Reshaping a Nanobody Interface on a Bacterial Methyltransferase Domain

A tyrosine on a helix is the most distinctive feature of this site. It offers a binder both a broad aromatic face and polar groups able to hydrogen-bond, and hydrophobic and charged residues lie close around it. It belongs to a methyltransferase type 12 domain-containing protein from Pseudoalteromonas, and the binder set against it was a nanobody, a single antibody domain that makes contact mainly through three loops, CDR1, CDR2 and CDR3. In this account, structures and binding effects alike are computed inferences, not measurements.

Target sequence: MAAQYYENNALKLAKIYQSHCFESLHANWLAYLEPYLTIKGMSFLDIGAGAGRDAKFIVENVEQAQVVAVEPVSSLNRLGQAYTRDLPINWYRDELPCLYEVKKHCEQFDVILVSSVFNYLDTHACVQALLTIRSLLKPKGLLIVKLRHCVDKEELSKRGLTNVDAGEFTARAKEADLVCEKVTALEDDAQGRVHTKWQTLLFTPI

Starting nanobody: QVQLVESGGGLVQAGGSLRLSCAASGSISSKAVRGWYRQAPGKQRELVAAILFGDVIHYADSVKGRFTLSRDNAKNTVYLQMNSLKPEDTAVYYCNVVENRRYWGQGTQVTVSS

This is the structural model for those sequences.
């Protein structure tokens, strides 16, 4: 089960996640984000914030950023809160497809980052998640989705992952009024796992 | 490869106007992110205005209402109309395009005298 794997390995995973610099990890698409990072007071939602690496970068590099970080795995959430101690980040234990706590406490966001979360959702949950995200995205907002592509069936089963085809995902996003602006080439895994590739998709609302 | 050529800088009296142009050589998509940054001596480069995804235009607070960003896709050119110029607008202005990677122009000097 996905949550159990991450709970059992939280300290190891947090160390790995925190060891990679945001800029090098996201080099293929970061240049598209950088103009948004120069806008004072932008609001960011980090879905699947893990141990806090991306949320920390955003709050440290965007003047007066309003950052909300969501991580359903209890141990990663605690490690992420510790890692980002004294930074103005609002943490919730929450998850797609519903984002109940975010909807209860937050308005809309200028940028929504979804890192490696859609791989855990079946088709029905994926459609619900896209509708939820659309409702939380400001009219001029940016959605960033990072997908994992893995050919190792044992790794998929261990983590509770399903591969997501970018073309099918983009078509579903369009039905939720999210227009695809960029699909990156497949990227090698930063940990060197030869059977794992990554891909980032950027969307804007209609 | 994309090359960017800025023009339209110069010396202007406070309250005056200038129009900066940035012509791109090479093929850039309609989805490229385009804009202007500036850097005054001893200061960090800062965003002035950008056309973001979805044709969203953002302006820095310090220039809002005075500067207008526009583009001509047929000429592969973006423009920055700068009105009501102030001495604090004095800087080197750089054109910027993001198309899979970030491209910068050489910069054009804008000097606003009292």
């Amino acid at each position: 089960m996905a949550a159990q794997y991450y709970e059992n390995n939280a300290l190891k995973l947090a160390k790995i996640y925190q060891s990679h610099c945001f800029e090098s990890l996201h080099a293929n698409w970061l240049a598209y984000l950088e103009p948004y990072l120069t806008i004072k007071g932008m609001s960011f939602l980090d879905i699947g914030a893990g141990a806090g690496r991306d949320a920390k970068f955003i709050v440290e590099n965007v003047e007066q950023a309003q950052v909300v970080a969501v991580e359903p795995v209890s141990s990663l959430n605690r490690l992420g809160q510790a890692y980002t101690r004294d930074l103005p980040i609002n943490w919730y234990r929450d998850e797609l497809p519903c984002l109940y706590e975010v909807k209860k406490h937050c308005e809309q966001f200028d940028v929504i980052l979804v890192s490696s979360v859609f791989n855990y959702l079946d088709t029905h949950a994926c459609v619900q998640a896209l509708l939820t995200i659309r409702s939380l995205l400001k009219p001029k907002g940016l959605l960033i989705v990072k997908l994992r592509h893995c050919v190792d069936k044992e790794e998929l089963s261990k983590r509770g992952l399903t591969n997501v085809d970018a073309g099918e995902f983009t078509a579903r996003a369009k039905e939720a009024d999210l227009v695809c602006e960029k699909v990156t080439a497949l990227e090698d895994d930063a940990q060197g796992r030869v059977h794992t590739k990554w891909q980032t998709l950027l969307f804007t609302p209609i | 490869q994309v090359q960017l050529v800025e023009s339209g800088g110069g010396l202007v009296q406070a309250g005056g106007s200038l129009r900066l142009s940035c012509a791109a050589s090479g093929s850039i998509s309609s989805k490229a992110v385009r804009g202007w940054y500036r850097q005054a001596p001893g200061k960090q480069r800062e965003l002035v205005a950008a056309i973001l995804f979805g044709d969203v235009i953002h302006y820095a607070d310090s220039v809002k209402g005075r500067f207008t960003l526009s583009r001509d896709n047929a000429k592969n050119t973006v423009y920055l109309q700068m009105n009501s110029l102030k001495p604090e607008d004095t800087a080197v202005y750089y054109c910027n395009v993001v198309e899979n990677r970030r491209y910068w122009g050489q910069g054009t000097q804008v000097t606003v005298s009292s």

Residues are numbered sequentially along each chain, not by an antibody scheme. The tyrosine is the target's Tyr32. In the starting model, the binder's Phe53 in CDR2 packed against it, as did Val98 in CDR3, while Asn100 in CDR3 hydrogen-bonded to it through its backbone. Around this center, the binder's Lys31 in CDR1 formed a salt bridge with the target's Glu181, and its Arg102 in CDR3 formed another with Glu34. Leu52 in CDR2 covered the target's Pro35 and Tyr36. Each variant below is compared with the incumbent, the best design up to that point.

The first variant, F53V/H58Y, changed two CDR2 positions. Phe53 had packed on the target's Tyr32, Leu142, Glu181 and Leu202, and His58 on Ile39. The pair was predicted to be helpful, and the variant became the incumbent. Val53 kept Tyr32, Leu142 and Glu181 but exchanged Leu202 for Thr204, while Tyr58 stayed on Ile39. The framework residue Leu47 lost its contact with Thr38. A compact hydrophobic side chain may suit the mostly hydrophobic patch under position 53, though the two replacements were not separated.

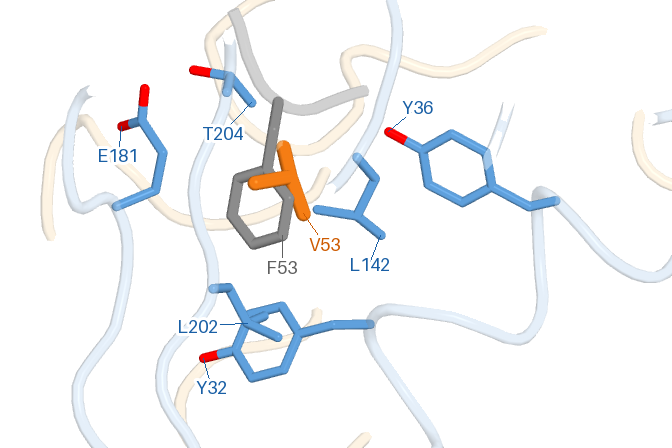
F53V, with the old side chain in gray, the new one in orange and the target's Tyr32, Tyr36, Leu142, Glu181, Leu202 and Thr204 in blue. Here and below, any dashes link polar atoms that lie close in one sampled model; a bond that most other predictions lack is treated as absent in the text.

The next variant was G54F/R102K. Gly54 in CDR2 had made only marginal contact with the target's Glu181 and Thr204, whereas Arg102 packed on Glu34 and paired with its charge. This variant was predicted to bind much more weakly, so the incumbent stayed. The model did not place either new side chain reliably, and their contacts are therefore unknown. Crowding by a bulky phenylalanine where there had been no side chain is a reasonable inference, but the lysine may share the blame.

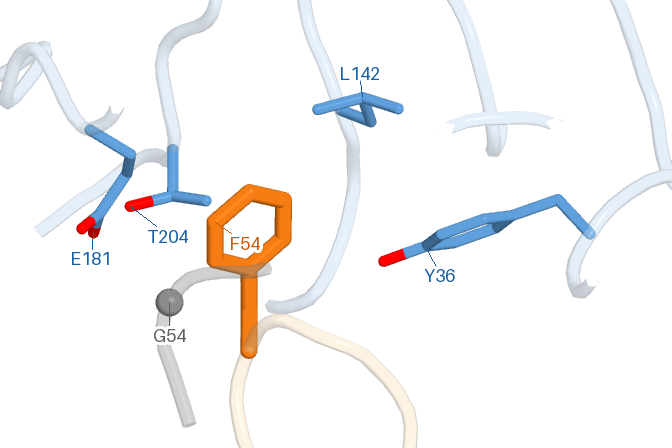
G54F, shown with the target's Tyr36, Leu142, Glu181 and Thr204.

K31N/N100D altered one residue in CDR1 and one in CDR3. Lys31 had held its salt bridge with the target's Glu181; Asn100 had used its backbone to hydrogen-bond to Tyr32 and its side chain to reach Lys182. The variant was predicted to be harmful and was set aside. Asn31 made a hydrogen bond to the backbone of Glu181, and Asp100 had no lasting contact with the target, although the neighboring Glu99 gained a backbone hydrogen bond to Tyr32. A likely factor is that neutral asparagine cannot replace lysine's charge pairing with Glu181.

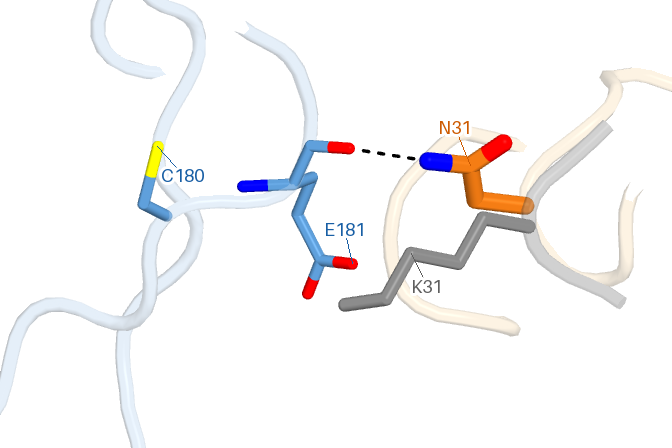
K31N, shown with the target's Cys180 and Glu181.

In L52V/Y58R, both replacements fell in CDR2. Leu52 had covered the target's Pro35 and Tyr36, and Tyr58 had rested on Ile39. The prediction was strongly unfavorable, and the incumbent was kept. Val52 still touched Pro35 and Tyr36, and Arg58 even added contact with Tyr36 and a hydrogen bond to the backbone of Lys140. Elsewhere, however, Val53 lost Leu142 and Thr204, and Arg102 no longer packed on Glu34. Bringing a positive arginine close to the positively charged Lys140 may have been costly.

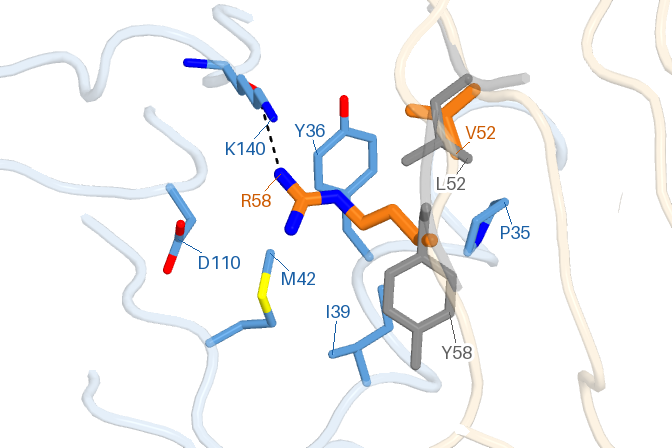
Y58R and L52V, shown with the target's Pro35, Tyr36, Ile39, Met42, Asp110 and Lys140.

L52P/R102Y returned to Leu52, again in contact with the target's Pro35 and Tyr36, and to Arg102, paired with Glu34. It was predicted to bind far more weakly than the incumbent, which was retained. No dependable placement emerged for either new residue, so the model cannot show what they touched. One inference is that tyrosine, being uncharged, could not restore the salt bridge to Glu34; the effect of the proline cannot be told apart from it.

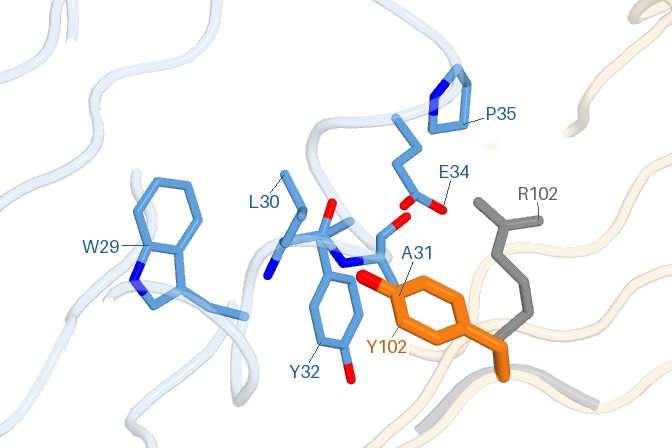
R102Y laid onto the earlier design's pose, shown with the target's Trp29, Leu30, Ala31, Tyr32, Glu34 and Pro35.

Y58F/R102I removed a hydroxyl group at one position and a charge at the other. Tyr58 had packed on the target's Ile39, and Arg102 had both packed on Glu34 and bridged to it. The variant was predicted to be severely harmful, and the incumbent stood. Here too the new side chains could not be positioned with confidence. Isoleucine has no charge to offer Glu34, which probably contributed, but the phenylalanine was never tested alone.

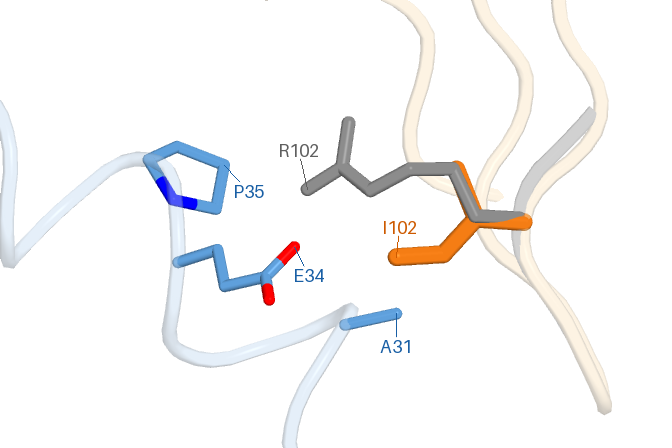
R102I laid onto the earlier design's pose, shown with the target's Ala31, Glu34 and Pro35.

L52A/V56Y shortened one CDR2 side chain and enlarged another. Leu52 had touched the target's Pro35 and Tyr36, and Val56 had packed on Lys140. The variant was predicted to bind much more weakly and was not carried forward. Ala52 kept Pro35 but lost Tyr36, while Tyr56 remained on Lys140. The binder's Tyr37 gained a hydrogen bond to Glu34, yet Asn100 lost its backbone bond to Tyr32 and Arg102 its packing on Glu34. Alanine is probably too small to cover the surface that leucine had filled.

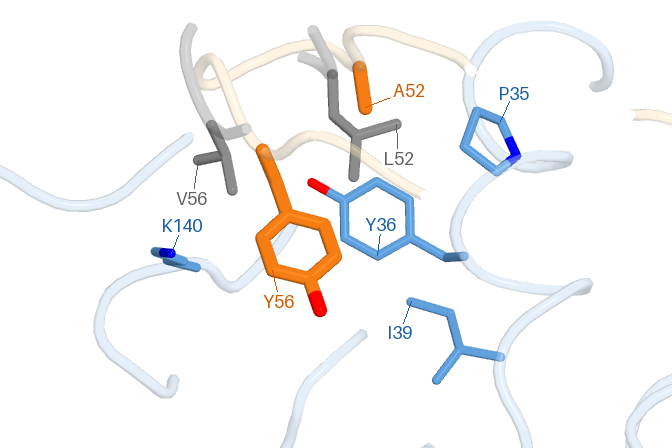
V56Y and L52A, shown with the target's Pro35, Tyr36, Ile39 and Lys140.

V53L/N100G paired a slightly larger hydrophobic residue in CDR2 with the loss of a side chain in CDR3. Val53 had packed on the target's Tyr32, Leu142, Glu181 and Thr204; Asn100 had hydrogen-bonded to Tyr32 through its backbone and to Lys182 through its side chain. The variant was predicted to bind more tightly, and it replaced the incumbent. Leu53 held Tyr32 and Glu181 and contacted Leu202, giving up Leu142 and Thr204. Gly100 kept the backbone bond to Tyr32 without the one to Lys182. That retained bond may matter more than the lost one, although the gain belongs to the pair.

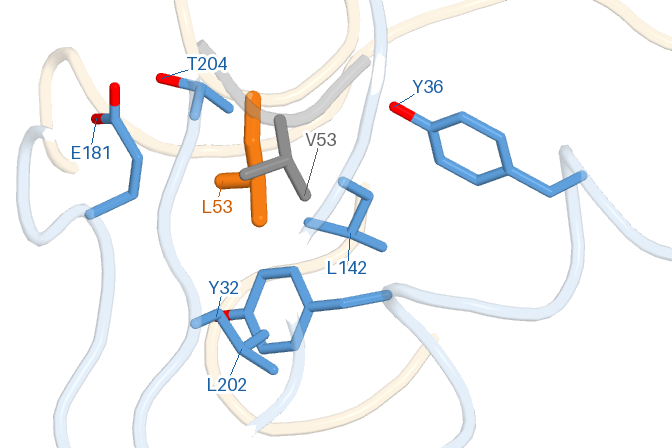
V53L, shown with the target's Tyr32, Tyr36, Leu142, Glu181, Leu202 and Thr204.

G100I/R101S followed in CDR3. Gly100 had made its backbone hydrogen bond to the target's Tyr32, while Arg101 had no lasting contact with the target. The result was predicted to be badly harmful, and the incumbent remained. Ile100 made only slight contact with Tyr32 and Lys182, and its backbone bond was gone, although Glu99 formed one to Tyr32 instead. Ser101, like the arginine, touched nothing consistently. The bulk of isoleucine may have disturbed the close approach that glycine allowed.

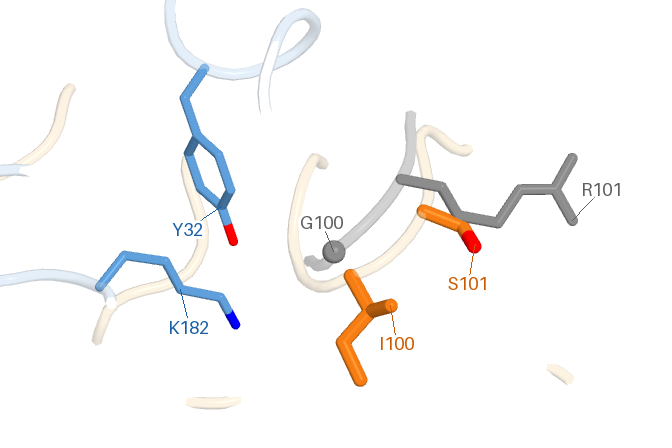
G100I and R101S, shown with the target's Tyr32 and Lys182.

V33I/V98I made two conservative replacements, each adding a single carbon. Val33 in CDR1 had packed on the target's Tyr32, and Val98 in CDR3 on Ala31 and Tyr32. Even so, the variant was predicted to bind more weakly and was dropped. Ile98 kept both of its neighbors, but Ile33 lost Tyr32. Lys31 also stopped packing on Glu181, and Arg102 lost a hydrogen bond to the backbone of Ala31. The space around Tyr32 may be too tight for the extra bulk, though which isoleucine mattered is unresolved.

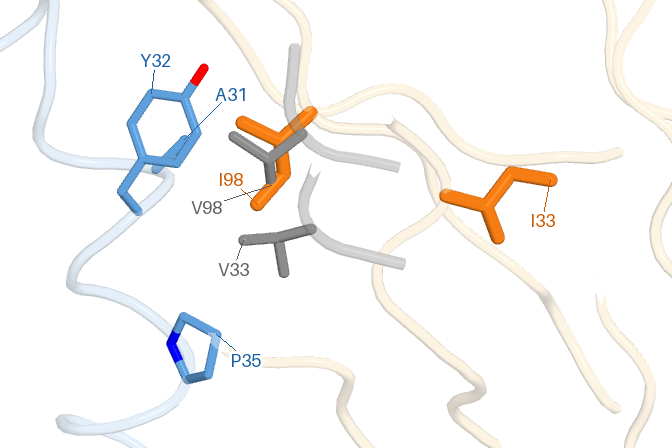
V98I and V33I, shown with the target's Ala31, Tyr32 and Pro35.

Y58E/R102K changed the charge pattern at the edge of the interface. Tyr58 had packed on the target's Ile39; Arg102 had packed on Glu34, bridged to it and hydrogen-bonded to the backbone of Ala31. The prediction was heavily unfavorable, leaving the incumbent in place. Glu58 stayed on Ile39 and gained a salt bridge with Lys140, and Lys102 preserved the one with Glu34. But Lys102 lost the other arginine contacts, and Lys31 lost all contact with Glu181. Arginine's larger, more versatile polar group may do work at position 102 that lysine's charge alone does not.

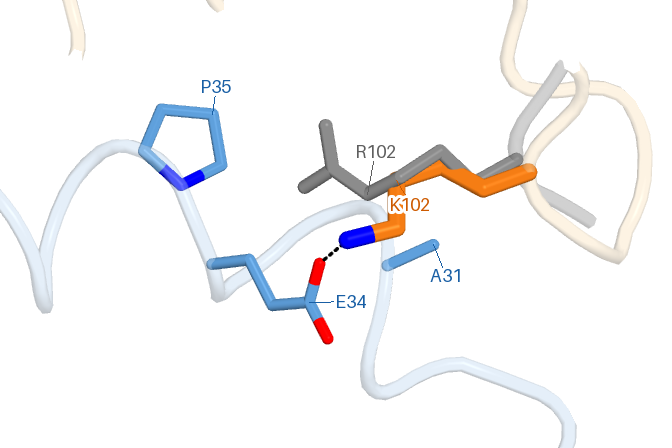
R102K, shown with the target's Ala31, Glu34 and Pro35.

L52F/Y58F placed phenylalanine at two CDR2 positions. Leu52 had packed on the target's Pro35 and Tyr36, Tyr58 on Ile39. This variant was predicted to bind far more weakly, and the incumbent was unchanged. Phe52 nevertheless kept both of its neighbors, and Phe58 touched Tyr36 and Met42 as well as Ile39. The contacts do not account for the result; they show only that more hydrophobic contact did not bring a better prediction.

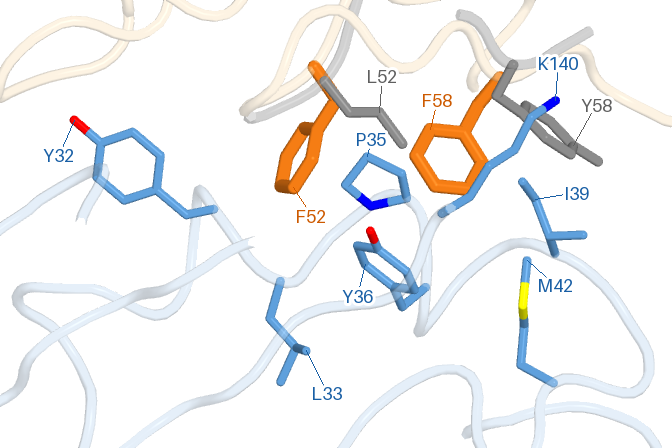
L52F and Y58F, shown with the target's Tyr32, Leu33, Pro35, Tyr36, Ile39, Met42 and Lys140.

L52F/Y58W kept the same replacement at position 52 but put tryptophan at 58. The incumbent's residues were again Leu52, on the target's Pro35 and Tyr36, and Tyr58, on Ile39. The variant was predicted to be harmful, though less so than the previous one, and it was not adopted. Phe52 added Ile39 to its contacts, and Trp58 remained on Ile39. With Phe52 present in both, the comparison favors tryptophan over phenylalanine at 58, perhaps because tryptophan retains a polar group on its ring system.

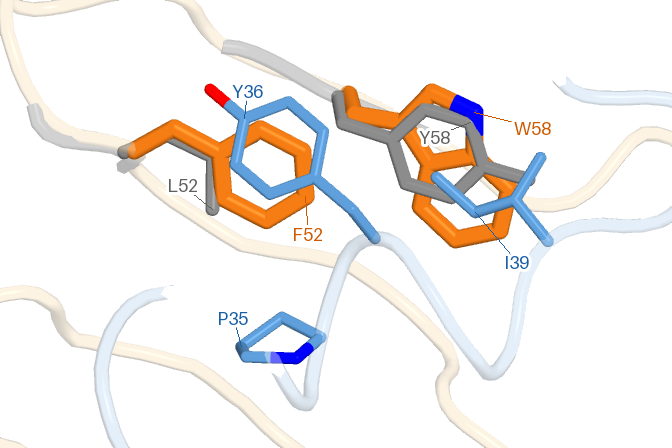
L52F and Y58W, shown with the target's Pro35, Tyr36 and Ile39.

K31R/V56L preserved the character of both residues. Lys31 had packed on the target's Glu181 and formed a salt bridge with it, and Val56 had packed on Lys140. The pair was predicted to bind more weakly, so the incumbent held its place. Arg31 kept the salt bridge but not the packing, Leu56 stayed on Lys140, and Val33 lost its contact with Tyr32. The longer arginine may fit less closely beside Glu181, but leucine's part cannot be excluded.

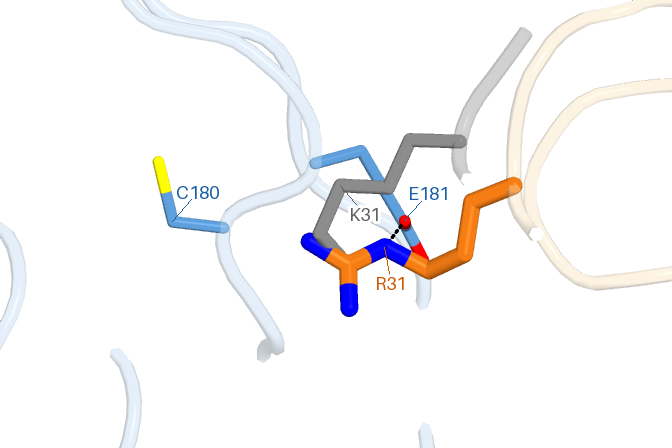
K31R, shown with the target's Cys180 and Glu181.

G100R/R101Y was a further pair in CDR3. Gly100 had supplied the backbone hydrogen bond to the target's Tyr32, and Arg101 had no steady partner there. It was predicted to be harmful, and the incumbent was kept. Arg100 made only glancing contact with Tyr32 and lost the backbone bond, while Glu99 gained one; Tyr101 had no lasting contact. Lys31 also stopped packing on Glu181. A large side chain at position 100 probably interferes with close contact at Tyr32, and arginine's positive charge sits poorly near Lys182.

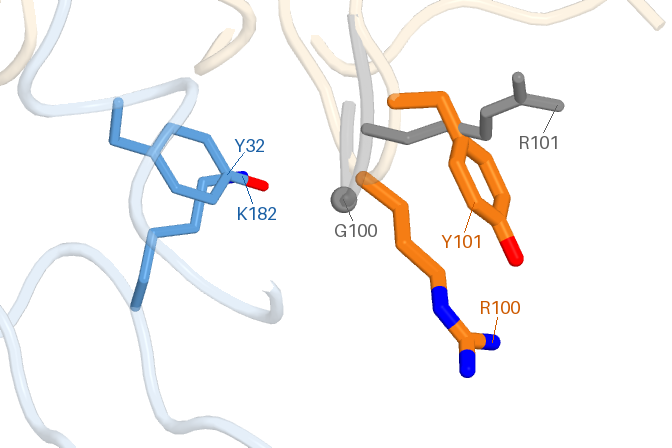
G100R and R101Y, shown with the target's Tyr32 and Lys182.

V56L/Y58K combined a replacement already seen at 56 with a new charge at 58. Val56 had packed on the target's Lys140, Tyr58 on Ile39. The variant was predicted to bind much more weakly, and the incumbent remained. Leu56 held on to Lys140, and Lys58 kept Ile39 while gaining a salt bridge with Asp110; Arg102 also packed on Ala31. These contacts do not explain the loss. A new salt bridge can be offset by the cost of stripping water from the charges, which is one possible reason.

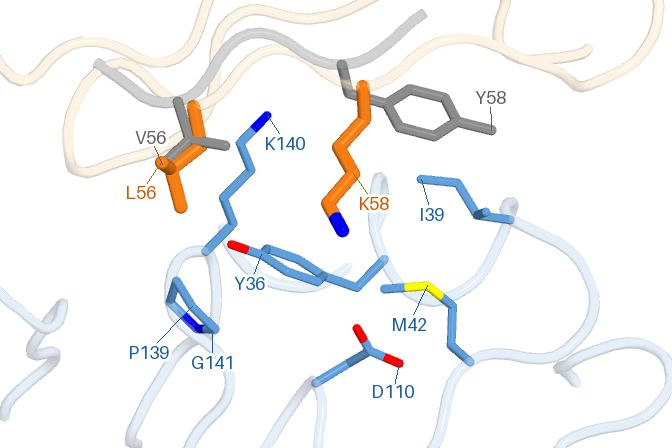
Y58K and V56L, shown with the target's Tyr36, Ile39, Met42, Asp110, Pro139, Lys140 and Gly141.

The overall best design was therefore the V53L/N100G variant, which differs from the starting nanobody by F53L/H58Y/N100G. It was predicted to bind more tightly than the start, and its modelled interface carries moderate confidence.

Final nanobody: QVQLVESGGGLVQAGGSLRLSCAASGSISSKAVRGWYRQAPGKQRELVAAILLGDVIYYADSVKGRFTLSRDNAKNTVYLQMNSLKPEDTAVYYCNVVEGRRYWGQGTQVTVSS

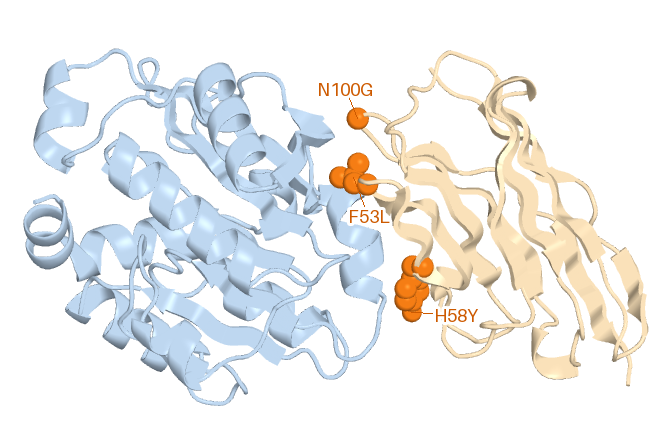
The whole final complex, with the target in pale blue, the binder in pale orange and the side chains that differ from the start as orange spheres.

Taken together, the predictions favor a binder that surrounds the target's Tyr32 with compact hydrophobic groups and frames them with positive charge. At position 53, valine and then leucine appeared in the improved pairs. Valine at 33 and 98 was favored over isoleucine at both. At position 100, glycine was favored: it kept a backbone hydrogen bond to Tyr32 that was absent with aspartate, isoleucine or arginine, so a side chain there is best avoided.

Two positive residues face the target's acidic ones. Lysine at 31 opposite Glu181 was favored over asparagine and arginine, and arginine at 102 opposite Glu34 over lysine, tyrosine and isoleucine. Leucine at 52, against Pro35 and Tyr36, outlasted valine, alanine, proline and phenylalanine. Tyrosine at 58, beside Ile39, outlasted phenylalanine, tryptophan and three charged residues, even where those gained new polar contacts. Valine at 56 is the sensible default near Lys140, and glycine at 54 should not be traded for a bulky aromatic.

Because the replacements came in pairs, most of these preferences are provisional for any single position. The broader lesson is that an added contact, even a salt bridge, did not guarantee a better prediction when the established contacts around Tyr32, Glu34 and Glu181 were disturbed.